The binder covers a largely helical surface of CymR, an HTH-type transcriptional regulator from Paracoccus. Nonpolar side chains from a helix and a neighboring loop lie together here, bordered by acidic and basic residues. No binding was measured, and every structure and effect described comes from computational prediction.

The target sequence is MITQKMKYALKAMLVLGDEAAQPHPEALTIEKIARRSDTPKRFLEQILLEIRNAGMVSSIRGRSGGYLLIKRPSDISISELLRLIDGPIAPLPCLSRRAYQRCEDCRDEASCRIRKVFAEIFWSYLILIESLTLEDMLRSEQVAEQVIGA

The starting binder, an 87-residue minibinder, is GFEDLSEEEFKRFWRNFFRALREARLRNNFDNVHIHFEADNGEVFDFHFDDKKDFYKRLRELYEYQKSFGFFDDDDDDFFDYFLKRV

This is the structural model for those sequences.
Amino acid sequence: MITQKMKYALKAMLVLGDEAAQPHPEALTIEKIARRSDTPKRFLEQILLEIRNAGMVSSIRGRSGGYLLIKRPSDISISELLRLIDGPIAPLPCLSRRAYQRCEDCRDEASCRIRKVFAEIFWSYLILIESLTLEDMLRSEQVAEQVIGA
Amino acid sequence: GFEDLSEEEFKRFWRNFFRALREARLRNNFDNVHIHFEADNGEVFDFHFDDKKDFYKRLRELYEYQKSFGFFDDDDDDFFDYFLKRV
Repeated sequence: MITQKMKYALKAMLVLGDEAAQPHPEALTIEKIARRSDTPKRFLEQILLEIRNAGMVSSIRGRSGGYLLIKRPSDISISELLRLIDGPIAPLPCLSRRAYQRCEDCRDEASCRIRKVFAEIFWSYLILIESLTLEDMLRSEQVAEQVIGA
Repeated sequence: GFEDLSEEEFKRFWRNFFRALREARLRNNFDNVHIHFEADNGEVFDFHFDDKKDFYKRLRELYEYQKSFGFFDDDDDDFFDYFLKRV
């Protein structure tokens, strides 16, 4: 499950991505981003700082200033953004290195089966997240086709 | 090979690899999996895999190489170490 901060970050990045697609993209002020993304400014201040420091946007000073994407949407990985905003994509504690060692002993068959099932669930989640970009989110119909194989 | 890629090029390659993995799993078929990659200098890499074992072998190599860039922290590495040893 993603945090509210990550949801706001995705909404802000979609606003910036839509602007980058315009014929003459303009830097967006934090006020415009907040309004267009329906996101509180206090969250955006922190989010924009983090994504700027990660090299995904630049800030432009002055009256015409604001924020612009400096990576193509196809180069902005969703997994990279998720790790930036929410920190490590942490599996369940039962999938830690210590739990891995105990799994090789597998004295409790139910626990071993549970770990294998959740490892497969988490792996499927990772495969999806590692394969997605901001461009995929901007083109929501294509994401649905890629995920379900239509 | 992929060892000559910049960090940003490697990220794109990593993503393409996971797209191919997703597609192969959706089809339930790892026969004849293709990955086409073009580096910024125009060099073209074409990878072909005939089964799941070959595909995951290359993924393990990519995972070990990505450590030089530090893409993941301890929690991510714990899971990759766990899962890739078991496939």

At the outset, binder helix 1 runs along target I127, E130 and S131, helix 2 reaches target W123, and helix 3 lies against target A119, F122, W123 and L126. Each mutant is compared with the parent sequence, the best design up to that point.

Mutant 1 changes D to E at position 81 and F to M at position 83, and the pair is computed to be favorable. In helix 3, neither acid at 81 holds a steady contact with the target. M83 retains the ring's packing on target A119 and W123 but leaves target E120, which gains a salt bridge with binder R86. A flexible methionine may make room for that pairing, although the two mutations cannot be credited separately. Both enter the parent sequence.

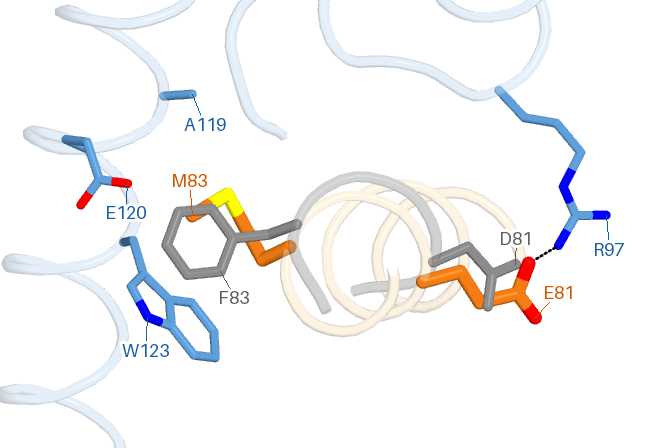
F to M at 83 and D to E at 81 near target R97, A119, E120 and W123, with old side chains gray, new ones orange and target residues blue. Dashes in these pictures mark polar contacts in a single prediction; only those that persist from model to model count as bonds in the text.

Mutant 2, K to L at position 11, is predicted to diminish binding. This helix 1 lysine forms a salt bridge with target E80, despite the like charge of target K71 nearby. Leucine cannot pair with the acid and finds no lasting contact, which probably explains the loss. The lysine stays.

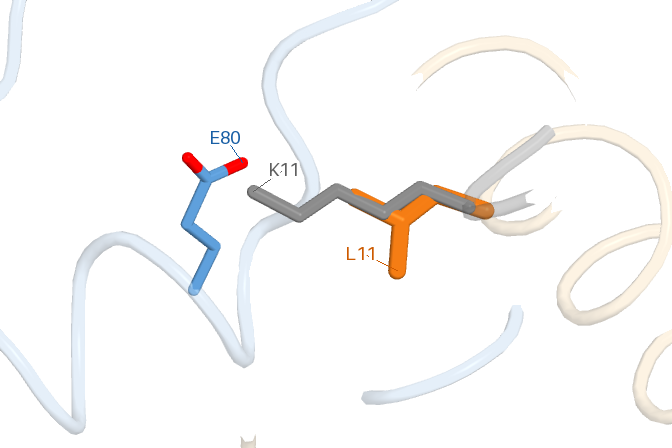
K to L at 11, with target E80.

Mutant 3 replaces Y with H at position 56 and is predicted to be very harmful. From helix 2, the tyrosine packs against target W123 and hydrogen-bonds to it. Histidine does neither, presumably because its smaller, more polar ring falls short of the tryptophan. The parent sequence keeps Y56.

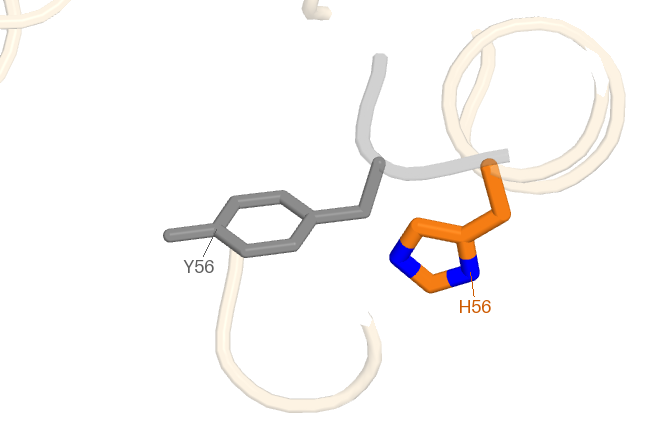
Y to H at 56, with the old binder superimposed on the new pose.

Mutant 4, F to Q at position 80, is computed to be unfavorable. The phenylalanine in helix 3 rests on target W123 and L126, whereas glutamine only grazes them and target R83. A polar amide seems a poor cover for this nonpolar patch, and the mutation is dropped.

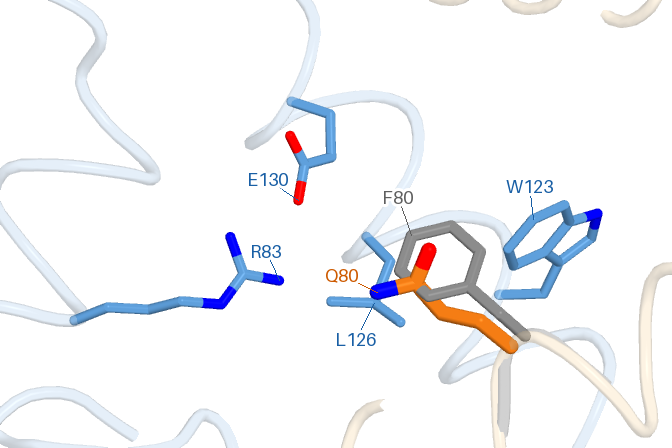
F to Q at 80, among target R83, W123, L126 and E130.

In mutant 5, D to F at position 76 is predicted to boost binding. The aspartate, at the start of helix 3, has a salt bridge with target R83, a hydrogen bond to the backbone of target I89 and packing on target P88. Phenylalanine trades these for contact with target I89, A90, P91, F122 and L126. Burying a ring between the target's loop and helix apparently repays more than the polar bonds were worth. F76 joins the parent sequence.

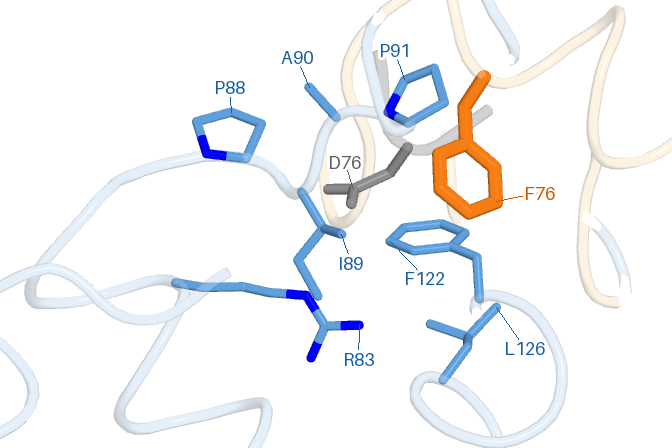
D to F at 76, with target R83, P88, I89, A90, P91, F122 and L126.

Mutant 6 combines F to L at position 72 with F to V at position 76, and is predicted to be harmful. F72, in the binder loop before helix 3, packs on target I89 and L126, while leucine merely brushes target R83 and E130. V76 still reaches target I89 and L126 but loses A90, P91 and F122. The smaller side chains probably underfill the site, though their shares of the loss are unknown. Neither is kept.

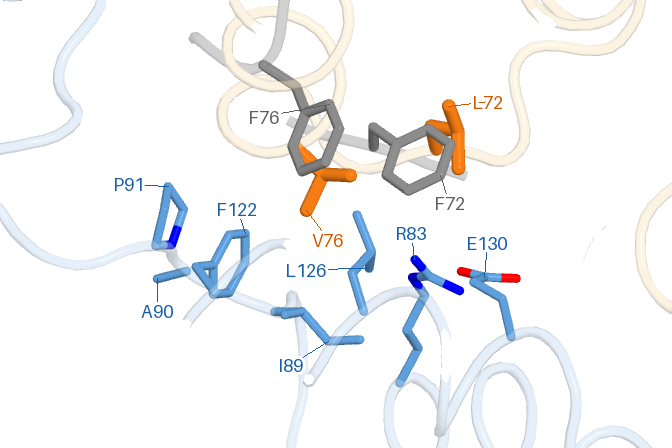
F to L at 72 and F to V at 76, with target R83, I89, A90, P91, F122, L126 and E130.

Mutant 7, Y to D at position 82, is predicted to be helpful. The tyrosine in helix 3 lies against target Y100 and A119. Aspartate remains against Y100, now with a hydrogen bond, and forms a salt bridge with target R115. This edge of the interface offers a hydroxyl and a positive charge, which plausibly suit a carboxylate better than a ring. D82 is carried forward.

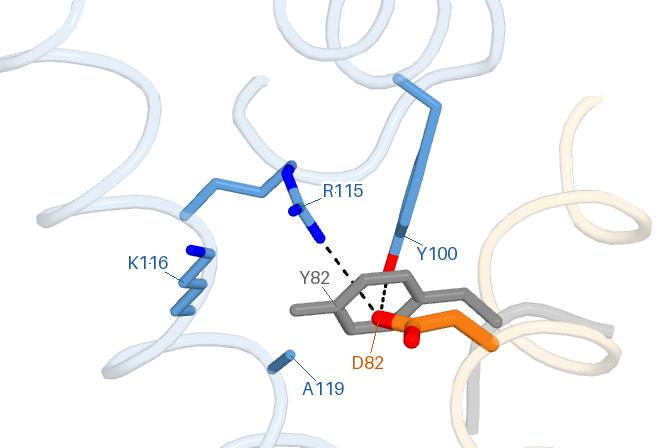
Y to D at 82, with target Y100, R115, K116 and A119.

Mutant 8 exchanges R for L at position 60 and is computed to be unfavorable. Neither side chain at this helix 2 position steadily touches the target, so local contacts do not explain the result. Elsewhere, the hydrogen bond from binder D82 to target Y100 disappears. The arginine is retained.

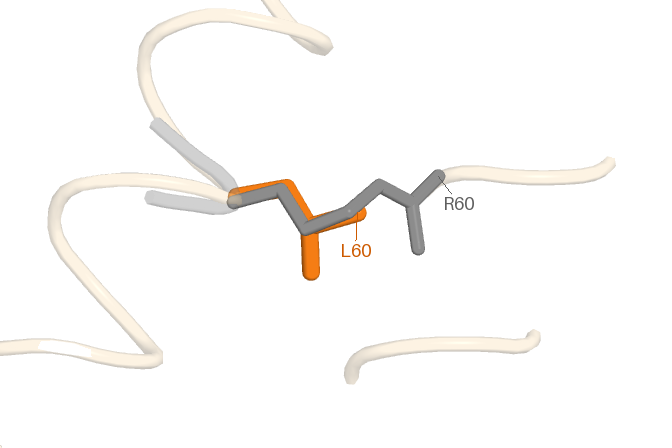
R to L at 60, with no target residue close enough to be drawn.

For mutant 9, F to M at position 80 is predicted to be harmless, leaving the design about level with its parent. Both side chains pack on target W123. Taken with the glutamine result, this suggests that the position needs nonpolar bulk but can do without a ring. With no clear gain, F80 remains.

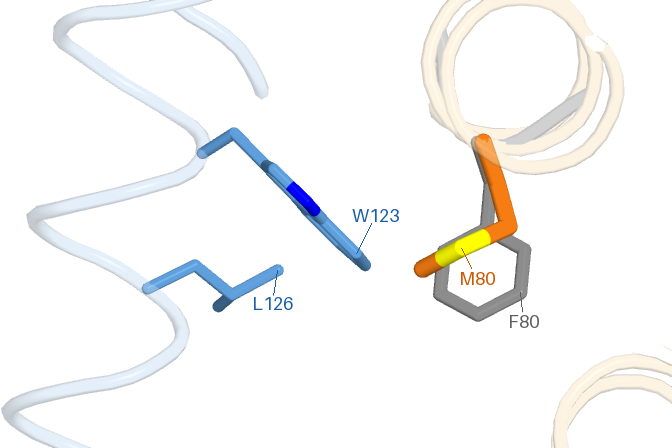
F to M at 80, with target W123 and L126.

Mutant 10 pairs D to A at position 77 with F to M at position 80, and is predicted to diminish binding sharply. M80 again packs on target W123, but the salt bridge from D77 in helix 3 to target R97 gives way to a faint alanine contact. Binder D82 also loses its bridge to target R115. Since methionine alone made little difference, removing the aspartate is the likely cause. The parent sequence is unchanged.

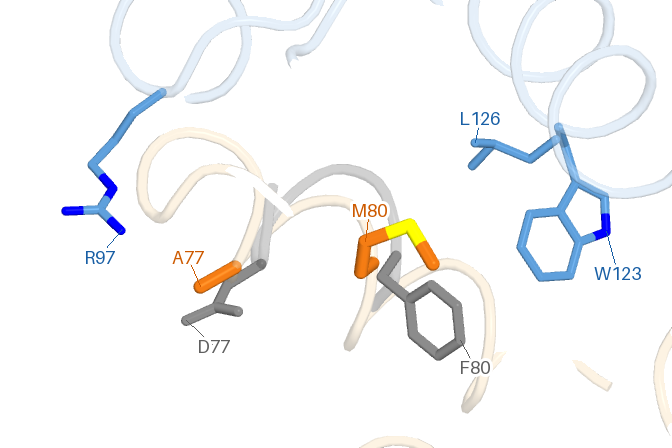
D to A at 77 and F to M at 80, with target R97, W123 and L126.

Mutant 11, F to N at position 76, is predicted to be harmful. Asparagine hydrogen-bonds to the backbone of target I89, as the original aspartate did, and touches target P91. It gives up the ring's packing on target I89, A90, F122 and L126. Again a polar bond seems a poor exchange for filling this site, and F76 stays.

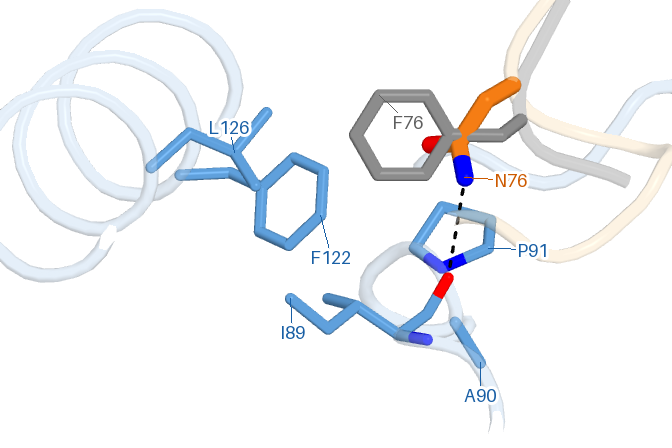
F to N at 76, with target I89, A90, P91, F122 and L126.

Mutant 12 changes F to Q at position 71 and is computed to be strongly unfavorable. This loop phenylalanine packs on target R83, while its backbone hydrogen-bonds to R83 and to the backbone of target I89. Glutamine keeps none of these, and binder F72 loses its packing on target I89. Because even backbone bonds vanish, the ring probably holds the loop in place. The mutant is set aside.

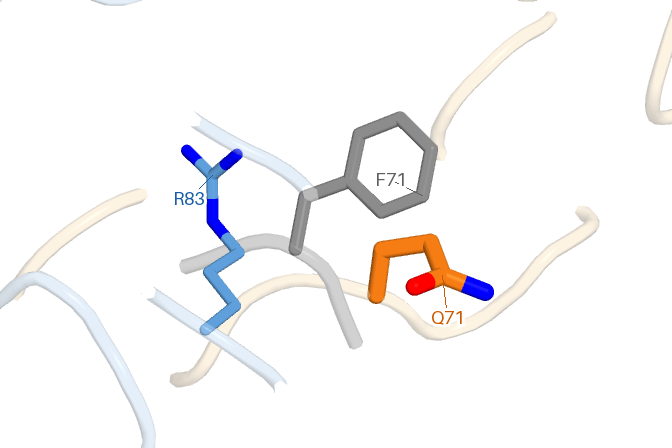
F to Q at 71, with target R83.

Mutant 13, Y to Q at position 56, is predicted to be very harmful. In this parent the tyrosine packs on target W123 without the earlier hydrogen bond, and glutamine loses the contact. With histidine also unfavorable, the reach and broad face of the tyrosine appear to matter more than hydrogen-bonding ability alone. Y56 is preserved.

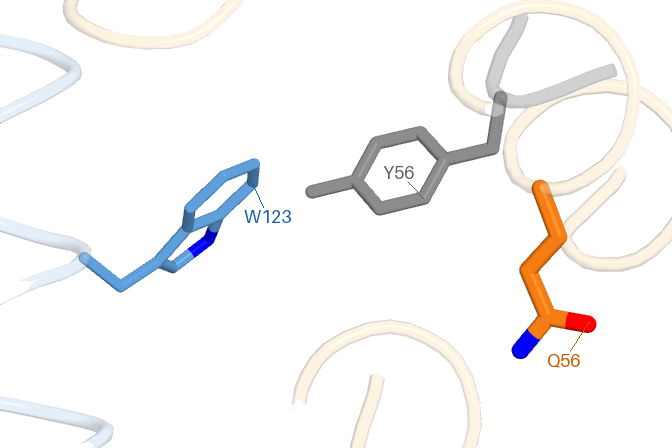
Y to Q at 56, with target W123.

Mutant 14 carries F to M at position 18 and D to A at position 77, which together are predicted to diminish binding greatly. In helix 1, methionine preserves the ring's contacts with target I127 and E130 and adds S131. Alanine again forfeits the salt bridge to target R97. The resemblance to mutant 10 points toward position 77, but the effect of M18 alone is unknown. Both mutations are discarded.

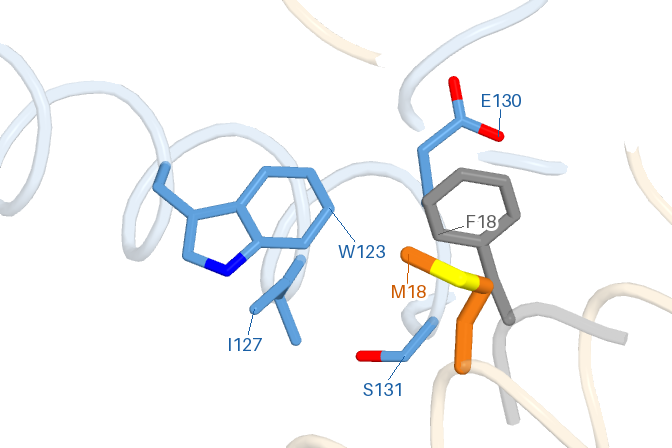
F to M at 18, with target W123, I127, E130 and S131.

Mutant 15, with D to I at position 82 and M to D at position 83, is computed to be highly unfavorable. Isoleucine touches target Y100 but loses the hydrogen bond to it and the bridge to target R115. D83 takes over that bridge while abandoning the packing on target A119 and W123. The acidic and nonpolar positions thus seem not to be interchangeable, though either mutation could dominate. Neither is adopted.

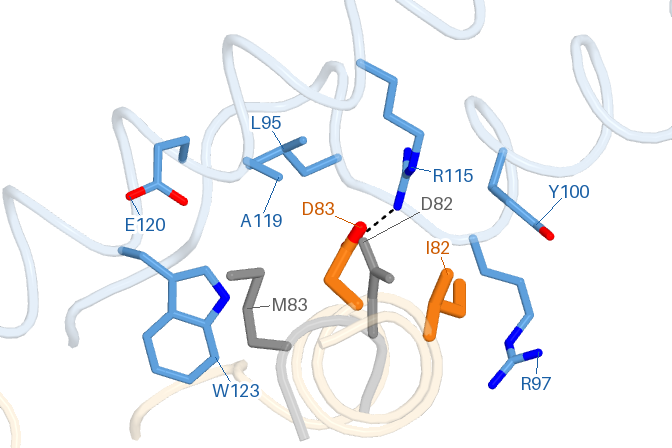
D to I at 82 and M to D at 83, with target L95, R97, Y100, R115, A119, E120 and W123.

In mutant 16, F to M at position 79 is predicted to diminish binding. Both side chains extend from helix 3 to target L95, Y100, A119, F122 and W123, so the contacts do not account for the difference. A rigid ring may simply fit these largely aromatic surroundings better. F79 is kept.

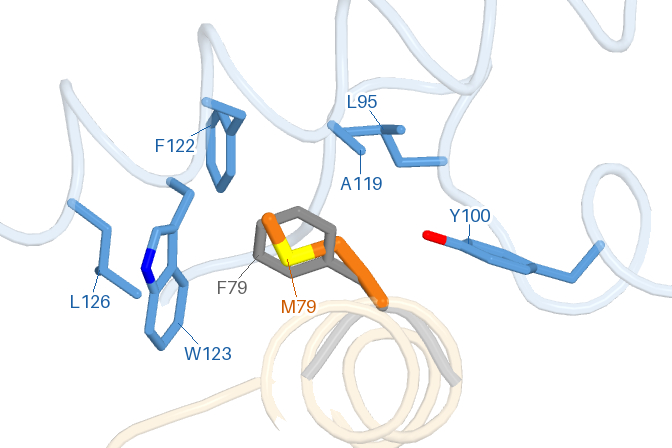
F to M at 79, with target L95, Y100, A119, F122, W123 and L126.

The best design overall is mutant 7, which has a confidently modelled interface and is computed to be far more favorable than the start. It carries D to F at 76, D to E at 81, Y to D at 82 and F to M at 83.

Its sequence is GFEDLSEEEFKRFWRNFFRALREARLRNNFDNVHIHFEADNGEVFDFHFDDKKDFYKRLRELYEYQKSFGFFDDDFDDFFEDMLKRV

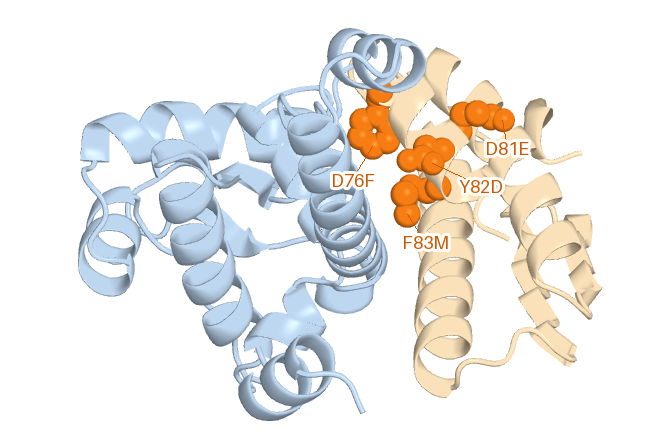
The whole final complex, with the target pale blue, the binder pale orange and side chains that differ from the start as orange spheres.

Against CymR, the predictions favor a well-filled nonpolar center around target W123 and the site between I89, P91, F122 and L126. The binder supplies it with tyrosine at 56, phenylalanine at 76 and 79, phenylalanine or methionine at 80, and a nonpolar residue such as methionine at 83. Phenylalanine at 71, and possibly 72, anchors the adjoining loop. At the rim they favor complementary charges: binder K11 for target E80, binder D77 for target R97, and binder D82 for target R115 and Y100. They disfavor small or polar replacements in the center, removal of these rim charges, and leucine in place of binder R60, even though that position makes no steady contact.